The target is UDP-4-amino-4,6-dideoxy-N-acetyl-beta-L-altrosamine N-acetyltransferase from Acinetobacter baumannii, possibly a single domain of it. The site spans strands, helices and loops, mixing aliphatic and aromatic side chains with polar ones. All structures and binding outcomes here are computed, not measured.

Target sequence: MLDQKNAQLRLLGHDDLEMVLQWRNHDDIRKWMDNSDIITLSDHFAWFERNKNRTDRLFYIFEYQQQPQGYISFVMIPNSTAYEWGFYIKPDAEKGMGQLLGNIALNHAFNKLGLEKGFGQVLSFN

Starting nanobody: QVQLQESGGGLVQPGGSLRLSCAASGTSELSFLLGWYRQAPGKERELVASIMGDSFTAYAESVEGRFTISRDNVKNTLYLQMNSLKPEDTAMYYCRDFFGGSWGQGTQVTVSS

Predicted complex (target, then binder):
């Protein structure tokens, strides 16, 4: 049984980029993205470099029992105080992992801030 | 918008400790996603630590194990406990309420022998 006490977050780092790219390019995840094309490793690294120091966005690795399981993003909508957020779970994660991540990341945000999000699509992958 | 006020900075020797505070003013509550940033002269502002909800913390690699972010929802205050301070930690420190969209004025931390 999945327990929130075993869940951790850490910031997305350079060493995570290959792993996250493999998740992002997997058919089950890629088909839900605005851009469903295969992303190259060089493009993914360039994306990270353009984004890592921006103060209007945050990217995290979600871990369970110290093992990477998913990815979370928050990106400010231009000229707004609202954020677009999303997450996905690695393709072969244990059942229920997406719901656990959703409960951690989204319950408080929805209840207090009214953030707009279509994240139910990401949860359906697991 | 949330109005933020940082405090607790100062001059400290290498190896020392400081605790930064960030209070929301008025009736505004701090949001679900908070962070501390820092900016040294001539450098870009960088994220130091974030806290999601009450306890899901994340840290920049350069401060992991030395800094601790926390929040007190009764006092409506965000904290940064900084231990084992190094000269490289010298910067203006800012709190940020990500969903509130504002920055405080910052509090200076100077680590010098």
């Amino acid at each position: 049984m999945l327990d929130q006490k075993n869940a951790q977050l850490r910031l997305l780092g350079h060493d995570d980029l290959e792993m996250v790219l493999q998740w992002r390019n997997h058919d089950d995840i890629r088909k839900w993205m605005d851009n469903s094309d295969i992303i190259t490793l060089s493009d993914h690294f360039a994306w990270f470099e353009r984004n890592k120091n921006r103060t209007d966005r945050l990217f995290y690795i979600f871990e369970y029992q110290q093992q990477p399981q998913g990815y979370i993003s928050f990106v400010m909508i231009p000229n707004s105080t609202a954020y677009e957020w999303g997450f996905y779970i690695k393709p072969d994660a244990e059942k229920g992992m997406g719901q656990l991540l959703g409960n951690i990341a989204l319950n408080h945000a929805f209840n207090k801030l009214g953030l707009e999000k279509g994240f139910g699509q990401v949860l359906s992958f697991n | 918008q949330v109005q933020l006020q940082e405090s607790g900075g100062g001059l400290v020797q290498p190896g020392g400790s400081l605790r930064l505070s960030c209070a929301a003013s008025g009736t505004s509550e701090l949001s679900f996603l908070l962070g501390w940033y820092r900016q040294a002269p001539g450098k870009e502002r960088e994220l130091v630590a974030s806290i999601m909800g009450d306890s899901f913390t994340a840290y920049a690699e350069s401060v992991e194990g030395r800094f601790t972010i926390s929040r007190d929802n009764v006092k409506n205050t965000l904290y940064l406990q900084m231990n084992s301070l190094k000269p490289e930690d010298t910067a203006m420190y800012y709190c940020r309420d990500f969903f509130g969209g504002s920055w405080g004025q910052g509090t200076q931390v100077t680590v010098s022998s």

Numbering runs sequentially along each chain, without an antibody scheme. Every change is to the nanobody and is made on the current lead, initially this starting sequence.

The first design puts glycine in place of Ser50 and methionine in place of Phe56, and the calculation strongly disfavors it. In CDR2, Ser50 hydrogen-bonds to target Tyr60, while Phe56 lies against target Gln4, Ala7, Leu9 and Ile104. Losing either the hydroxyl or the ring could matter, but the variant has no reliable pose to inspect.

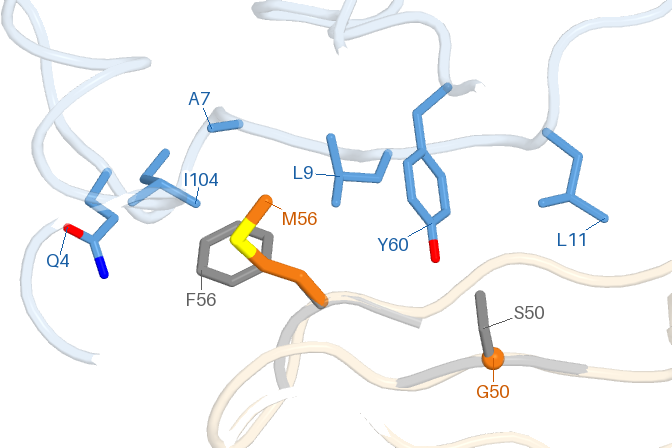
Gly50 and Met56 overlaid on the earlier pose near target Leu9, Tyr60 and Ile104, with old side chains gray, new ones orange and target residues blue. Here and below, any dashes link polar atoms that lie close in one sampled model; some don't hold up in repeat predictions, and the text doesn't count them.

Threonine in place of Ser50, leucine in place of Met52 and methionine in place of Phe99 give a better predicted binder, which becomes the current lead. Thr50 keeps the bond to target Tyr60 and, with its extra methyl, also meets target Leu58. Leu52 retains only target Leu9, and Met99 only target Tyr83. Threonine is a plausible contributor, though it is not tested alone.

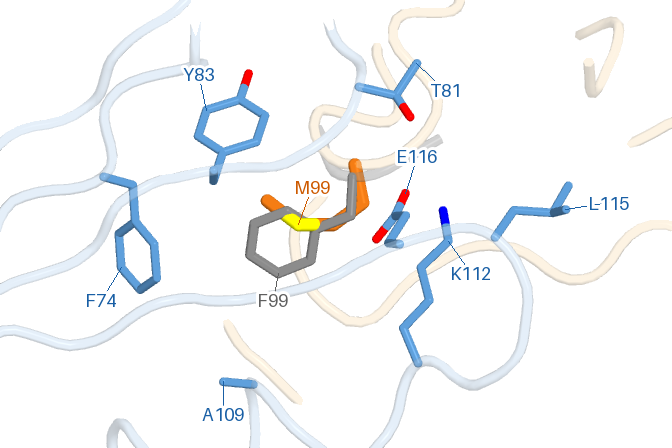
Methionine in place of Phe99, near target Tyr83 and Leu115.

With histidine in place of Gly53 and lysine in place of Arg96, the prediction is essentially unchanged, and neither is kept. His53 adds hydrogen bonding to the target backbone at Ile104 and Ala105, but Lys96 loses arginine's bond to the backbone of target Thr55. The two may cancel.

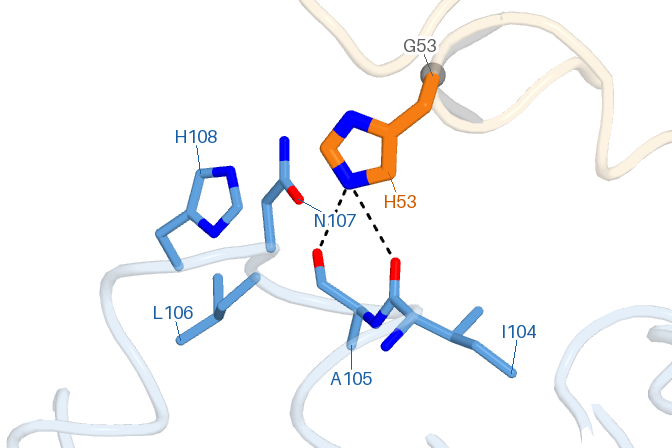
Histidine in place of Gly53, beside target Ile104 and Ala105.

Isoleucine in place of Phe32 and tyrosine in place of Asp97 make a much poorer predicted binder. In CDR1, Ile32 reaches target His108, Ala109 and Leu113, where phenylalanine only grazed Phe74. Tyr97, like the aspartate, finds no steady partner. The pose shifts and nanobody Phe98 loses its backbone bond to target Tyr83, which may outweigh the new packing.

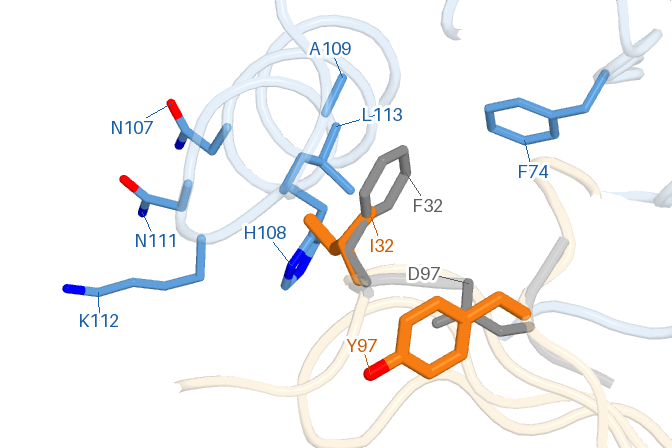
Ile32 and Tyr97, with target His108, Ala109 and Leu113.

Next come arginine in place of Phe56 and histidine in place of Gly100, a pair heavily disfavored by the calculation. No dependable pose emerges. Arginine would bring charge to the largely nonpolar patch at target Leu9 and Ile104, and histidine adds bulk where glycine brushed target Thr81.

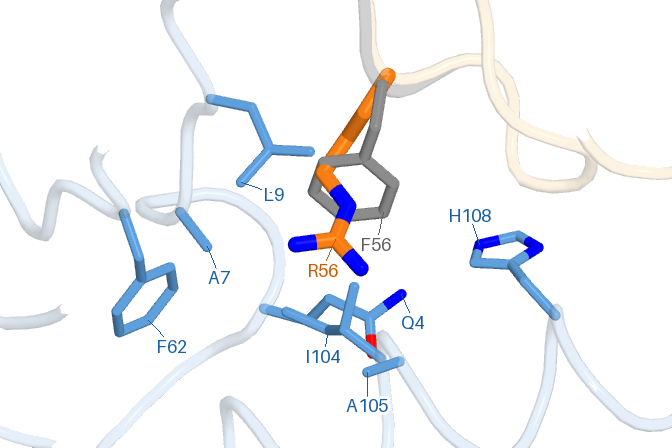
Arginine in place of Phe56, overlaid on the earlier pose near target Leu9 and Ile104.

Alanine in place of Ser31, isoleucine in place of Leu33 and alanine in place of Thr50 also yield a far poorer predicted binder. Ser31 had no stable contact, but Leu33 rested on target Leu58 and Phe74, and alanine cannot supply Thr50's bond to target Tyr60. The pose is again uncertain, so the cause is too.

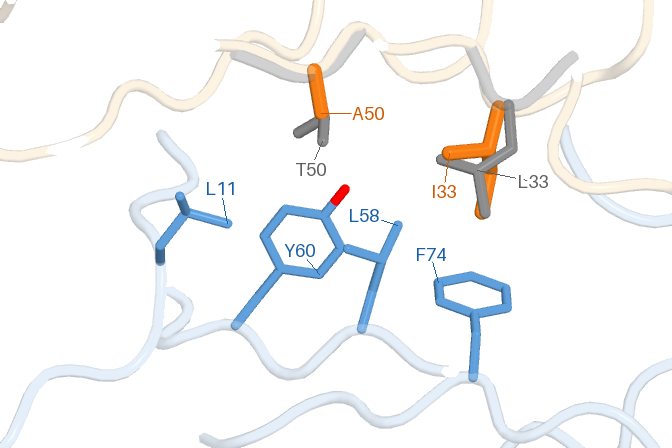
Ile33 and Ala50 overlaid on the earlier pose, with target Leu58, Tyr60 and Phe74.

Leucine in place of Phe56 with alanine in place of Tyr59 leaves the prediction about level, so the current lead stands. Leu56 still covers target Leu9 and Ile104, suggesting that a ring is dispensable here. Position 59 only skims target Leu11 with either side chain.

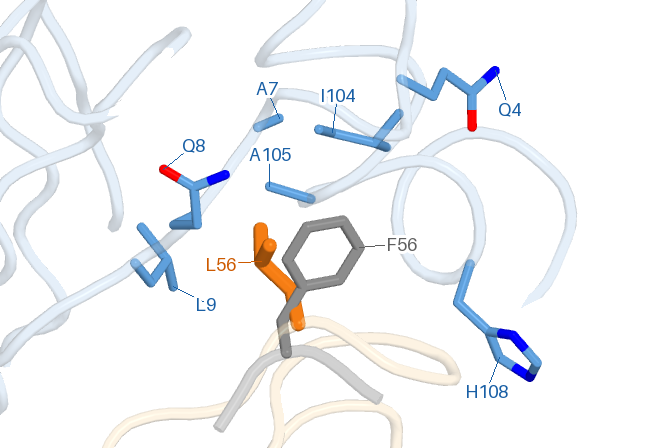
Leucine in place of Phe56, near target Gln8, Leu9 and Ile104.

The same leucine in place of Phe56, now with phenylalanine in place of Arg96, is favored by the calculation, and both are carried forward. In CDR3, Phe96 trades a backbone hydrogen bond to target Thr55 for packing against that residue. The pose shifts: Leu56 meets target Leu9, His108 and Phe110, and the backbone of framework Arg45 bonds to target Asn53. Leucine's earlier neutral showing points toward Phe96, without isolating it.

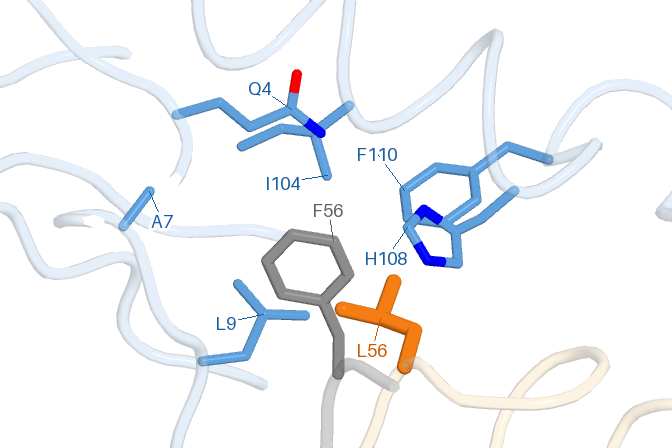
Leucine in place of Phe56, with target Leu9, His108 and Phe110.

Glutamine in place of Leu52 and isoleucine in place of Phe96 produce a much poorer predicted binder, with no trustworthy pose. Leu52 had settled against target Phe110 and Leu113, probably poor company for an amide, and isoleucine removes the ring from target Thr55.

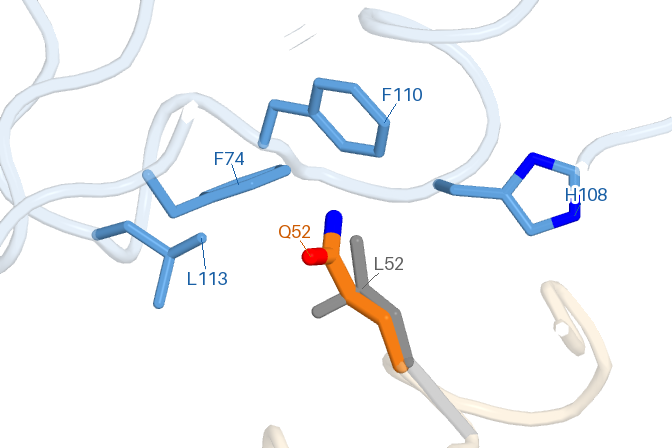
Glutamine in place of Leu52, overlaid on the earlier pose near target Phe110 and Leu113.

A design with isoleucine in place of Phe32, arginine in place of Leu56 and leucine in place of Thr57 is strongly disfavored by the calculation. As the pose moves, Arg56 touches target Ile104 but gives up Leu9, His108 and Phe110, a likely cost. Ile32 exchanges target Lys112 for Ala109, and position 57 stays peripheral.

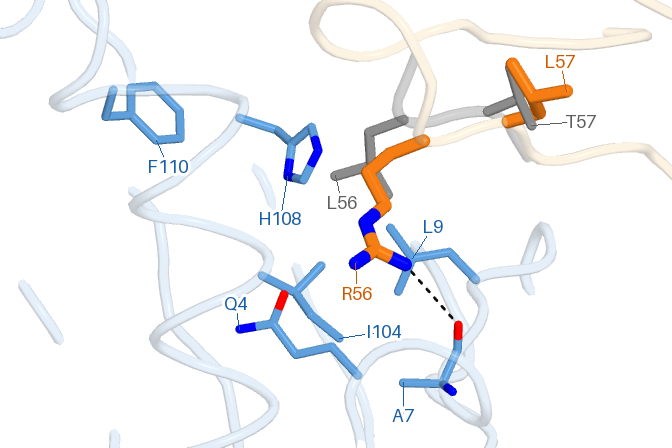
Arg56 and Leu57, near target Leu9, Ile104 and His108.

Tyrosine in place of Phe32 and isoleucine in place of Leu52 make a better predicted binder, now the current lead. Ile52 leaves target Phe110 and Leu113 for Tyr60 and Phe74, whose rings should suit a branched hydrocarbon. Tyr32 stays against target Lys112, while neighboring Leu33 gains target Tyr83 and Leu113. The benefit may lie in this joint repacking.

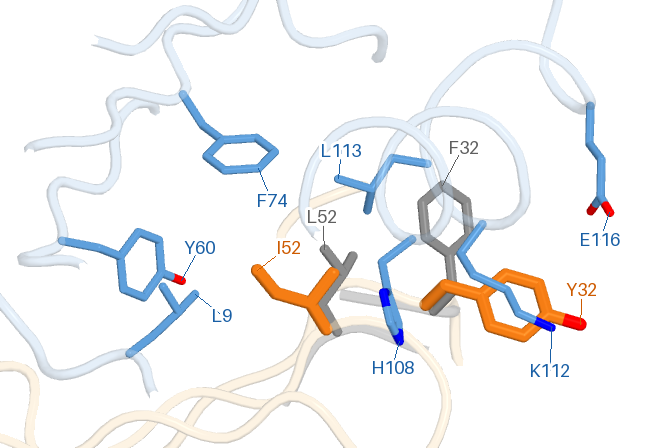
Ile52 and Tyr32, with target Tyr60, Phe74 and Lys112.

The calculation strongly disfavors aspartate in place of Leu56 combined with serine in place of Tyr59. Asp56 hydrogen-bonds to target His108 but abandons Leu9. Ser59 preserves the backbone pairing with target Leu11, so the lost nonpolar contact is the likelier cause.

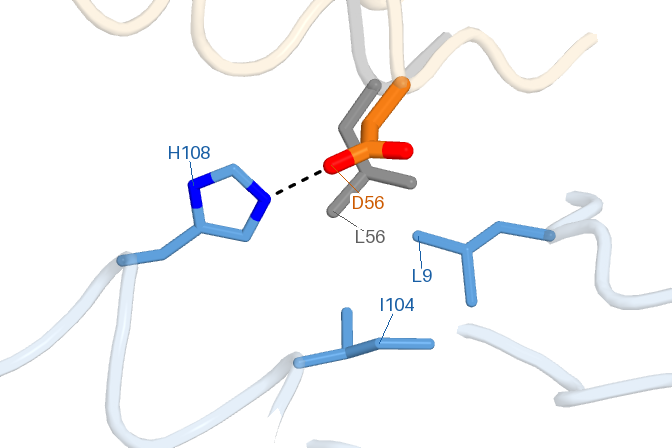
Aspartate in place of Leu56, near target Leu9 and His108.

Aspartate in place of Leu56, this time with tyrosine in place of Phe96, again gives a far poorer predicted binder. Tyr96 still lies on target Thr55, but Asp56 makes the same trade and Ile52 loses target Phe74. The repetition suggests that bonding to target His108 cannot repay the cost of a carboxylate here.

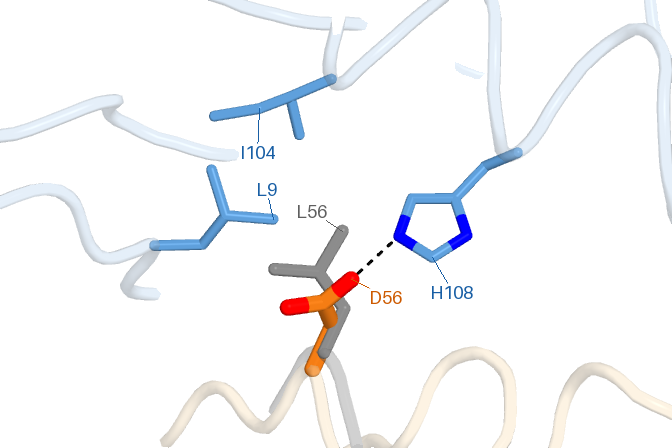
Aspartate in place of Leu56, with target Leu9, Ile104 and His108.

Histidine in place of Tyr32 and valine in place of Phe98 are disfavored by the calculation. His32 keeps target Lys112. Val98 retains the backbone bond to target Tyr83 but loses the ring's packing on Thr55, Leu58 and Tyr83, probably because it is too short. Framework Tyr37 also loses its hold on target Asn53 and Arg54.

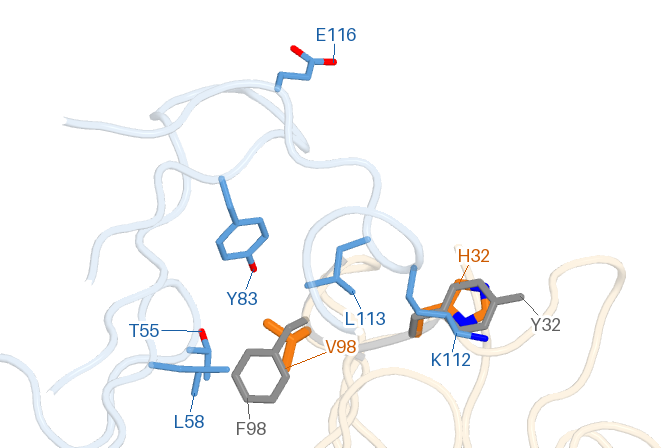
Val98 and His32, with target Thr55, Leu58, Tyr83 and Lys112.

Threonine in place of Leu56 with leucine in place of Phe96 makes a poorer predicted binder. Thr56 reaches target Leu9 but no longer His108, and Leu96 still meets target Thr55. Both are smaller and may simply cover less surface.

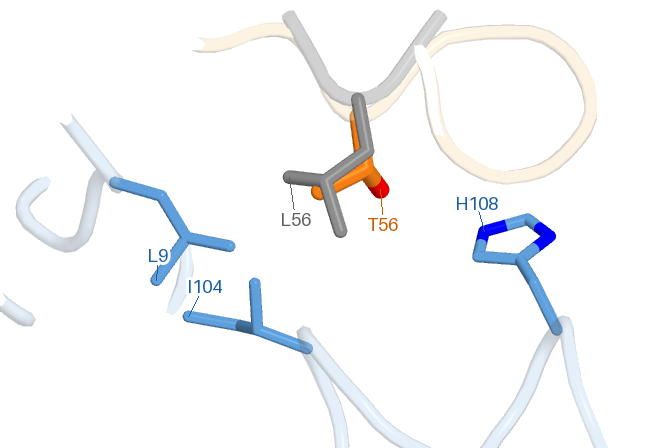
Threonine in place of Leu56, near target Leu9 and His108.

Isoleucine in place of both Tyr32 and Met99 makes little difference to the prediction and is not retained. Ile32 touches target Lys112 and Leu113, while position 99 moves from target Leu113 to Tyr83. Isoleucine at 32 is evidently tolerable here, so its earlier setbacks may reflect the accompanying changes or a different pose.

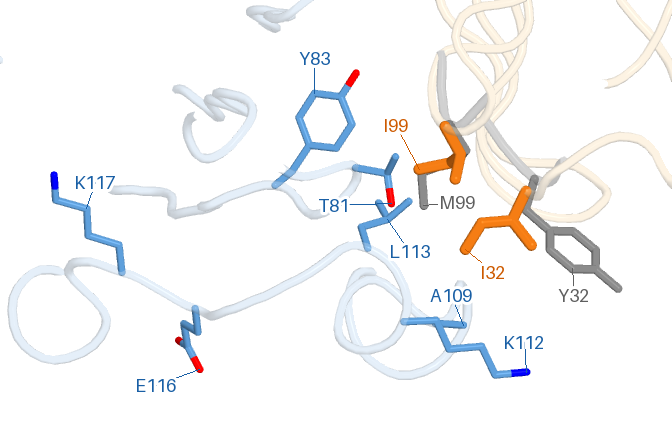
Ile32 and Ile99, with target Tyr83, Lys112 and Leu113.

Glutamate in place of Tyr32 and asparagine in place of Ile52 give a poorer predicted binder. Glu32 lies against target Lys112 with no salt bridge evident. Asn52 bonds to the backbone of target His108 but leaves Tyr60 and Phe74, and Thr50 loses target Leu58. Again, a hydrogen bond seems a poor exchange for nonpolar packing.

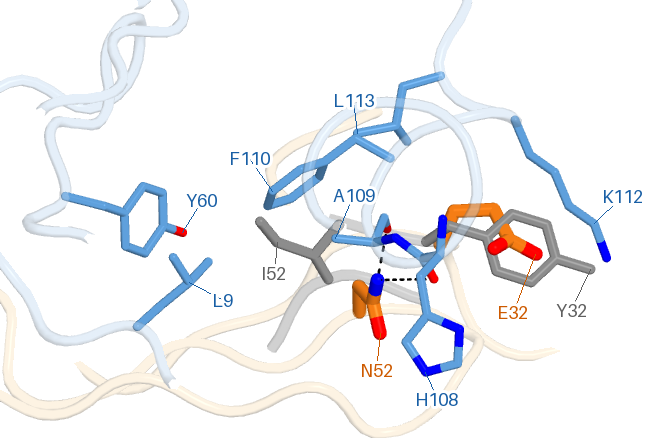
Asn52 and Glu32, with target Tyr60, His108 and Lys112.

The best design overall carries Tyr32, Thr50, Ile52, Leu56, Phe96 and Met99. It is a far better predicted binder than the start, with a confidently modelled interface.

Final sequence: QVQLQESGGGLVQPGGSLRLSCAASGTSELSYLLGWYRQAPGKERELVATIIGDSLTAYAESVEGRFTISRDNVKNTLYLQMNSLKPEDTAMYYCFDFMGGSWGQGTQVTVSS

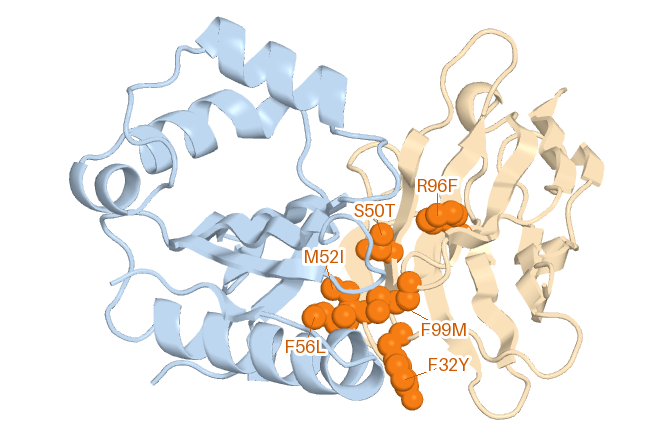
The final complex, with the target pale blue, the nanobody pale orange and side chains that differ from the start as orange spheres.

Although the changes always came in groups, the predictions favor a consistent, mainly nonpolar surface. In CDR2, they favor threonine at 50 to bond to target Tyr60 and touch Leu58, isoleucine at 52 against target Tyr60 and Phe74, and leucine at 56 across target Leu9 and His108. In CDR3, phenylalanines at 96 and 98 cover target Thr55, with Phe98 extending to target Leu58 and Tyr83. Leu33 adds packing on target Leu58, Tyr83 and Leu113, while positions 32 and 99 appear more flexible in what they accept.

Hydrogen bonds involving backbone hold the edges, from Tyr59 to target Leu11, Phe98 to target Tyr83, and the framework to target Asn53 and Arg54. Nanobody Glu61 sits near the like charge of target Asp15, an untested liability. The predictions argue against charge at 56, amides at 52, removing the hydroxyl at 50 and shrinking the rings at 96 or 98.